# Design review: a minibinder against an Aeromonas DUF2384 domain-containing protein

Target sequence: MPCDPLGAHQWIVAGVAPDIVYRLAELMKTDVGTVCQWADIGQSTLARKLRIAAPLSISQGARVYGVAQALDAALVFHRNDTVKTLSWLNRTAWGLGGVAPAKLLATPMGVQAVVDLVGRIRHGVCL

Starting binder: MAELKRRVLRRIRRYYREFSGDPQAEKLFGFAIDRVEWADSEEDVRRGGRAAEELAARLRRARQ

Backbone model:
């Protein structure tokens, strides 16, 4: 999965395989329903696309990419502790105006807010 | 470590209240609270506390 914006665009428009959602659930040691909620993808839609080997739509692929970005940042922050990472994702954050990071993952702006929060926490508050 | 974290968080929350009504200050103290709450070591808790003290001092000077 590419990290650069142009590569990410190309990867998404090429058609993201729906099995990535299951791989993210395995990475986080959580259920597929949780990842679907983060990415705003219907579970029945996902299951059908997997069954018929159809790619995610461009919008679905973009949301899954954003979820993966936020998960990577959060895992790095928590030193790959999946239990602590899930706990953090589900607790309201003062730096996010009292919203839990998990509630922001379906938009690129929300993903950026979560990644920025991680950067602020890791590197300290710039005065 | 749990006791230190609680003391430092209490102090930062006090600053959050002190500068209430200033959106920039609320945001920065919000980050400071999140940093300390999720810190993994006493050193990181103390670093977060010191950063919040420095922020408060700077903002007080700006208000004069």
């Amino acid at each position: 999965m590419p990290c650069d914006p142009l590569g990410a665009h190309q990867w998404i428009v090429a058609g993201v395989a729906p099995d990535i959602v299951y791989r993210l659930a395995e990475l986080m040691k959580t259920d597929v329903g949780t990842v679907c909620q983060w990415a705003d993808i219907g579970q029945s839609t996902l299951a059908r696309k997997l069954r018929i080997a159809a790619p995610l739509s461009i919008s679905q692929g973009a949301r899954v990419y954003g979820v993966a970005q936020a998960l990577d940042a959060a895992l790095v922050f928590h030193r790959n502790d999946t239990v602590k990472t899930l706990s953090w994702l589900n607790r309201t954050a003062w730096g996010l105006g009292g919203v839990a990071p998990a509630k922001l993952l379906a938009t690129p702006m929300g993903v950026q807010a979560v990644v920025d929060l991680v950067g602020r926490i890791r590197h300290g508050v710039c005065l | 470590m749990a006791e230190l974290k609680r003391r430092v968080l209490r102090r930062i929350r006090r600053y959050y209240r002190e500068f209430s009504g200033d959106p920039q200050a609320e945001k920065l103290f919000g980050f400071a609270i999140d940093r300390v709450e999720w810190a993994d070591s006493e050193e990181d808790v103390r670093r977060g506390g010191r950063a919040a003290e420095e922020l408060a001092a700077r903002l007080r000077r700006a208000r004069q």

All structures and shifts in binding described here were computed, and none was measured.

## Helix 2 at the target's W94 loop

The first variant was D34->A. In the starting design, which served as the parent, this helix 2 aspartate lay against target A93, W94, L117 and I121 and hydrogen-bonded to the backbone of W94 and G95. Predicted binding was far weaker with alanine, and the binder could not be placed with confidence. Losing the carboxylate probably removed an anchor to the target loop.

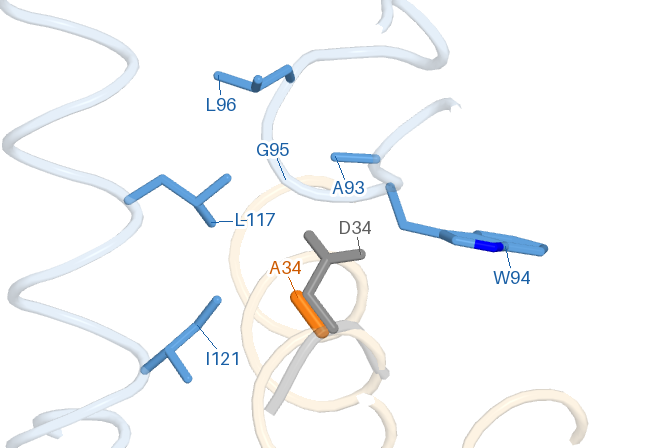
D34->A overlaid on the parent's pose, with the old side chain gray, the new one orange and target residues, including W94, G95 and L117, blue. Only one of the repeated predictions is pictured each time, with dashes for its possible hydrogen bonds; a bond that most other predictions lack is treated as absent in the text.

D34->M put a flexible, nonpolar side chain in place of the same loop-bound aspartate. It scored far below the parent and gave no reliable pose. Methionine offers more hydrophobic surface than alanine, but that apparently could not substitute for hydrogen bonds to the target backbone.

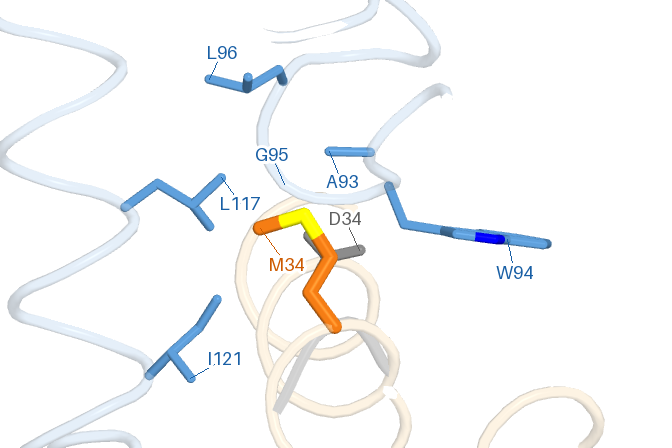
D34->M overlaid on the parent's pose, near target W94, G95, L117 and I121.

## Helix 3, the target's C-terminus and the W94 loop

L55->V shortened a helix 3 side chain that rested on L127, the target's last residue. Predicted affinity was about the same, and the parent was kept. Valine still reached L127, suggesting that this contact did not need leucine's full length.

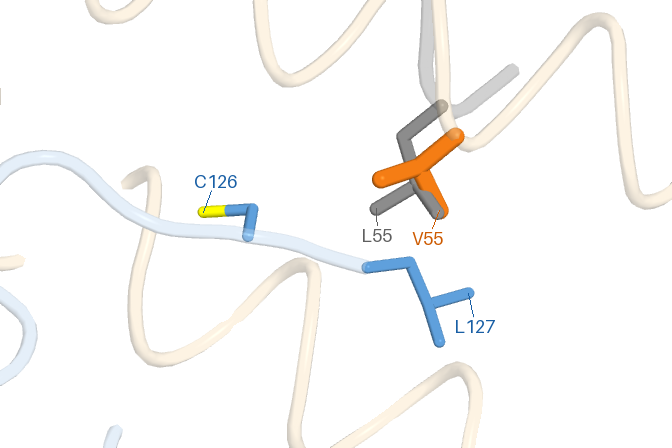
L55->V beside target C126 and L127.

Next door, E54->H replaced a binder glutamate that had no steady contact with the target. The ranking hardly moved, and the change was not adopted. Histidine only grazed target L127, probably too lightly to matter.

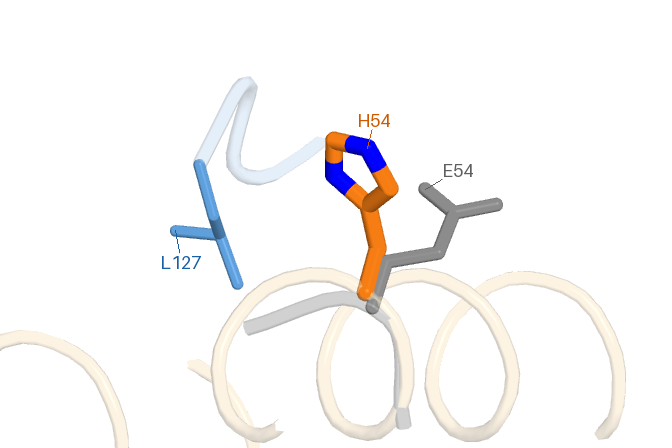
E54->H near target L127.

D34->F placed an aromatic ring where the binder's aspartate bonded to the backbone of target W94 and G95. By the model, this variant was far less likely to bind. No dependable pose emerged. With small, flexible and aromatic replacements faring alike, the lost polar group seemed a better explanation than size.

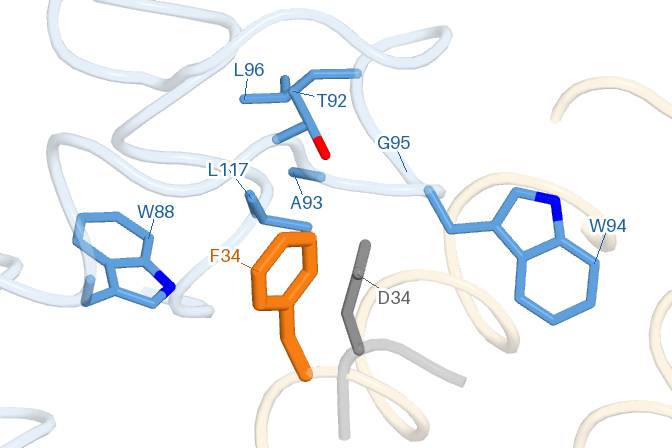
D34->F among target W88, A93, W94, G95 and L117.

R58->W exchanged a helix 3 arginine that hydrogen-bonded to the backbone of target L127. The variant ranked far worse, and its placement on the target was uncertain. A rigid indole may have fitted poorly where a flexible, positive side chain had met the end of the target chain.

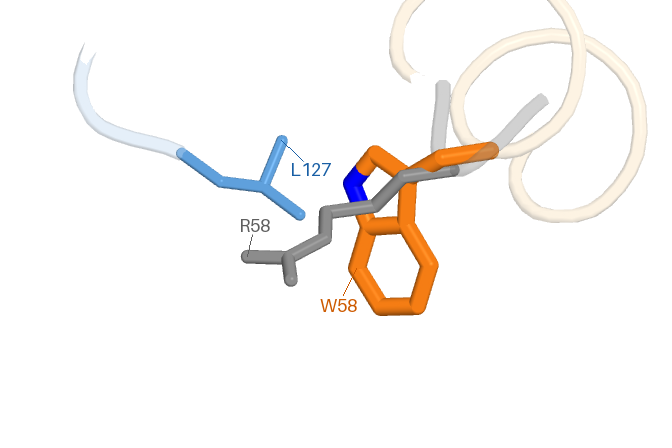
R58->W near target L127.

R58->K replaced the same partner of target L127 with another basic residue. This scored about level with the parent, which stayed in place. Lysine leaned against L127 without the hydrogen bond, so charge or flexibility probably mattered more here than the bond itself.

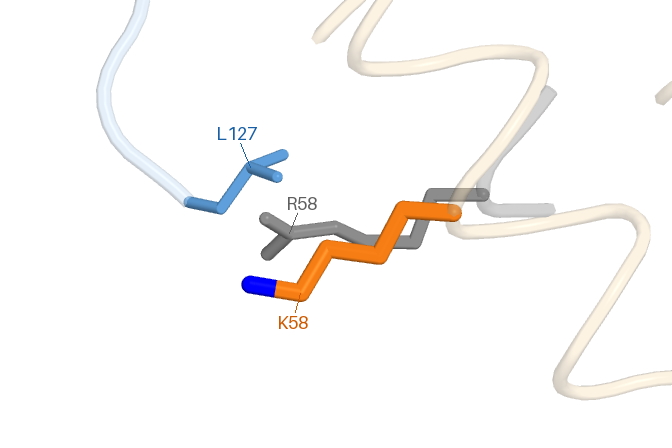
R58->K beside target L127.

A51->E introduced an acid at a helix 3 position that had only brushed target L127. Predicted affinity was higher, and the variant became the parent. Glutamate made light contact with target G124 and V125. Elsewhere, binder R35 gained a hydrogen bond to the backbone of target I121, while binder D34 lost contact with that residue. The benefit may have come from a small resettling of helix 2 more than from the glutamate's own contacts.

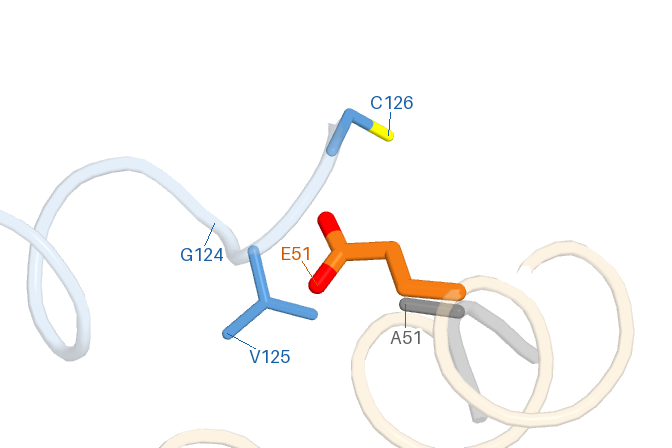
A51->E alongside target G124, V125 and C126.

## Helices 1 and 2 around target W94 and I121

Y16->L/R35->Y altered two binder residues together. Y16 had lain against target W94, while R35 touched target I121 and G124 and hydrogen-bonded to the backbone of I121 and R122. Predicted binding was much weaker than the parent's, with no trustworthy pose. Losing either the aromatic contact or the arginine's hydrogen bonds could have been responsible, and the pair did not separate them.

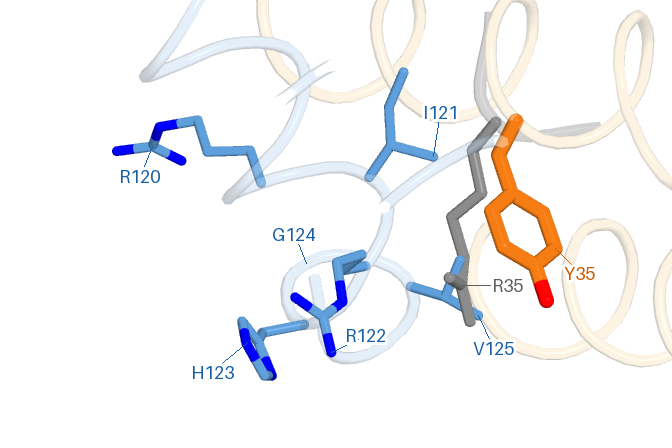
The R35->Y change beside target R120 through V125.

V8->L enlarged a helix 1 residue that made no steady target contact. It ranked better and was carried forward with A51->E. Leucine also stayed off the target, but binder F31 gained contact with target V125, binder D34 regained target I121, and binder W38 lost target S87. Altered packing within the binder might have shifted helix 2, although no direct contact explained the gain.

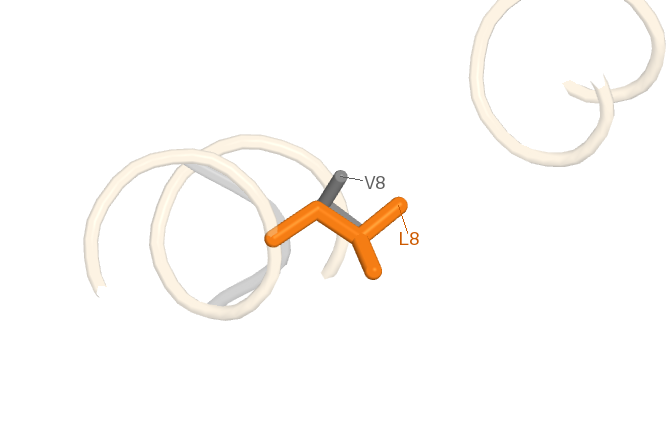
V8->L, with no target residue close enough to be drawn.

I33->L moved the branch point of a helix 2 side chain that sat against target W94. The variant scored below the new parent and was dropped. Leucine still met W94, but binder W38 lost its contact with target F77. In this background, the different shape may have nudged the end of helix 2.

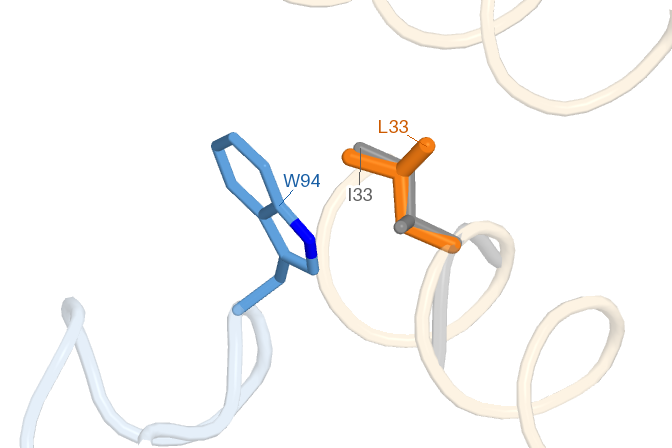
I33->L against target W94.

K27->Q removed a positive charge from a helix 2 position with no lasting target contact. Predicted binding was essentially unchanged, so the parent kept its lysine. Glutamine just reached target G95, a contact that seemed to add little by itself.

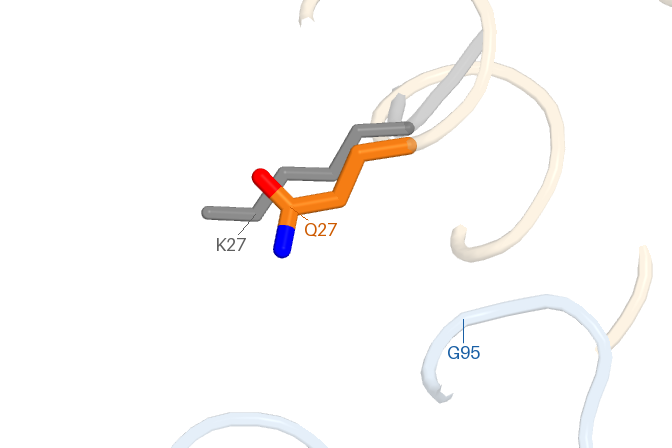
K27->Q near target G95.

I33->W/R35->G enlarged the binder residue beside target W94 and removed the side chain that touched target I121 and G124 and bonded to the I121 backbone. The pair ranked far worse, and no confident arrangement of the complex was found. Glycine gives up the arginine's interactions and tends to destabilize helices, while tryptophan might have crowded W94. Neither change was tried alone.

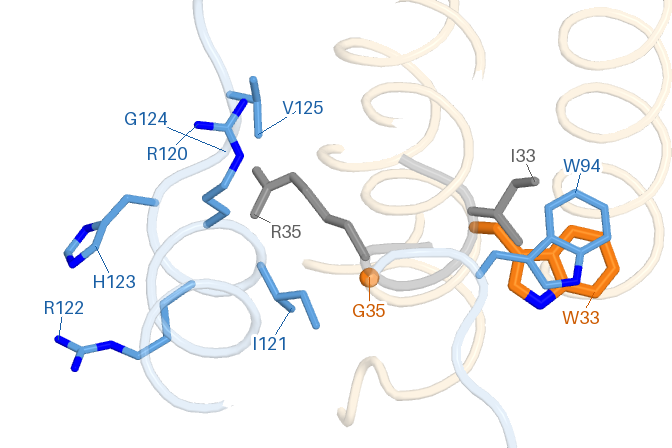
I33->W/R35->G with target W94 and the stretch from R120 to V125.

## Contacts with target V125 and the W94 loop

L28->R put a charge on helix 2 where leucine had rested against target V125. Predicted affinity was lower, and the parent was retained. Arginine only skimmed target V125, C126 and L127, and binder D34 lost contact with target I121. The likely cost was trading a snug nonpolar contact for a charged group beside hydrophobic residues.

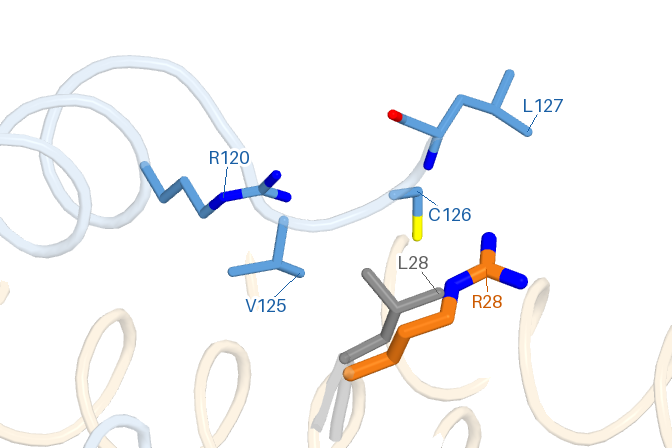
L28->R near target R120, V125, C126 and L127.

D34->F was then made on the parent carrying V8->L/A51->E, where the aspartate still bonded to the backbone of target W94 and G95 and touched A93, L117 and I121. It scored far below that parent and could not be positioned reliably. The changes elsewhere had apparently not relieved the dependence on this carboxylate.

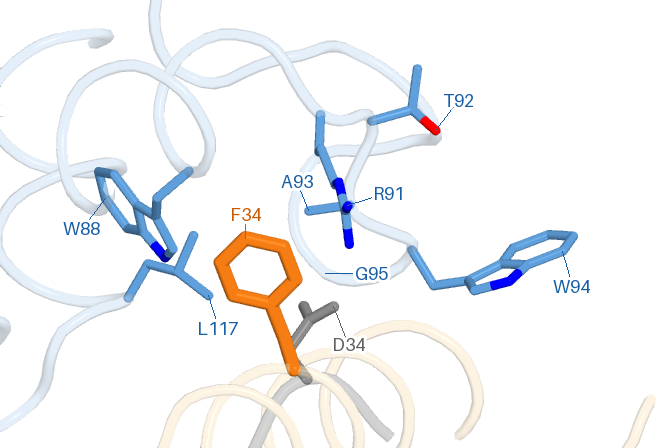
D34->F among target W88, R91, W94, G95 and L117.

L9->K/K27->Q changed one residue in helix 1 and one in helix 2, neither in steady contact with the target. The model rated this variant more likely to bind, and it became the parent. Binder K9 stayed clear of the target, and Q27 lightly touched target G95. Because K27->Q alone had made no clear difference to the same parent, L9->K probably contributed, by itself or in combination. The contacts did not show how.

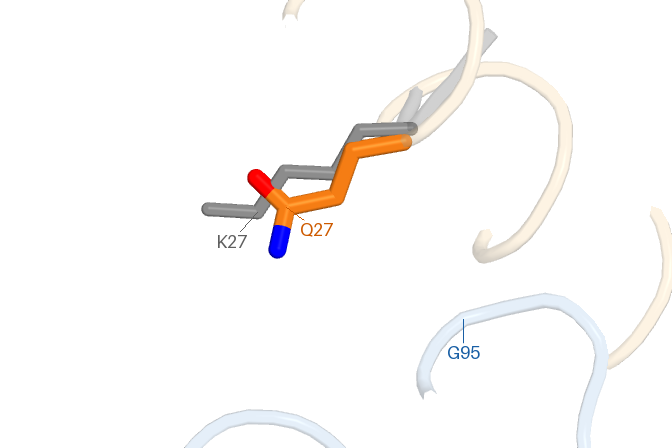
The K27->Q change beside target G95.

I33->L was applied to this parent, again replacing the isoleucine next to target W94. It ranked about the same and was not kept. Leucine maintained the contact with W94, which gained binder E37 as a neighbor and lost binder Y16. That exchange may have balanced out, and the contrast with the earlier result suggested that leucine's cost depended on the surrounding sequence.

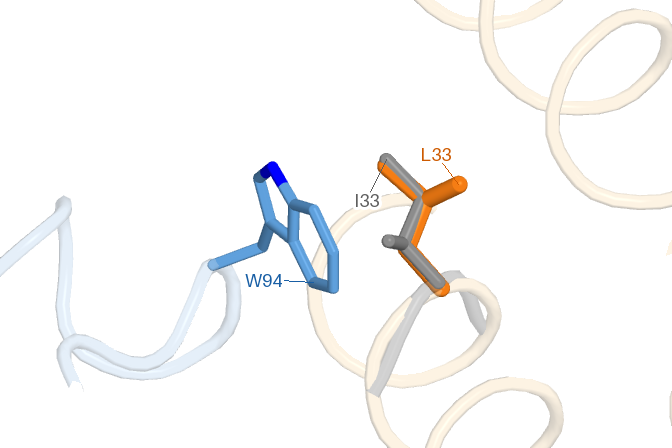
I33->L next to target W94.

## The interface as a whole

The best design carried V8->L/L9->K/K27->Q/A51->E. It ranked far better than the start, and its interface was predicted with confidence.

Final binder: MAELKRRLKRRIRRYYREFSGDPQAEQLFGFAIDRVEWADSEEDVRRGGREAEELAARLRRARQ

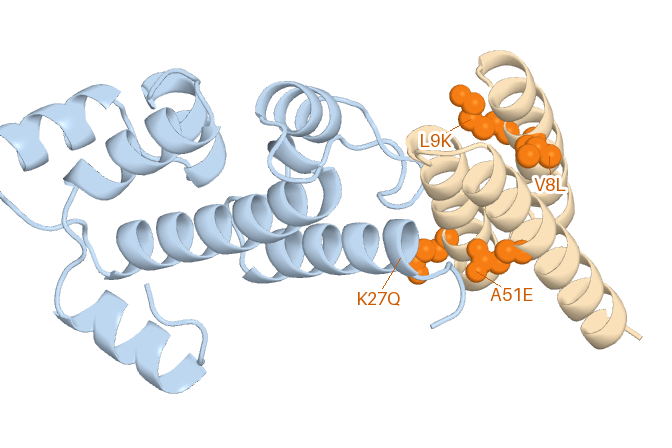
The final complex, with the target pale blue, the binder pale orange and side chains that differ from the start shown as orange spheres.

The predictions favored a binder whose helix 2 spanned the target's W94 loop and its C-terminal region. The clearest preference was for aspartate at binder position 34, hydrogen-bonded to the backbone of target W94 and G95. Binder R13, Y16 and I33 surrounded W94, and leucine at position 33 at best matched isoleucine. Binder L28 supplied a nonpolar partner for target V125, and binder R35 bonded to the backbone of target I121, although R35 was only ever replaced alongside another change.

Aromatic and acidic residues completed the modelled interface. Binder F31 lay against target G95, L117, R120 and V125, and binder W38 against target F77, H78, K84, W88 and R91. Binder E37 and D40 formed salt bridges with target R91 and K84, respectively. None of these binder positions was varied, so their importance was inferred from structure alone.

Overall, the predictions favored preserving this core and adjusting its surroundings, since every retained change lay at a position with little or no target contact. They disfavored nonpolar replacements for binder D34, arginine at position 28, tryptophan at position 58, where lysine was tolerated, and both paired changes that removed R35.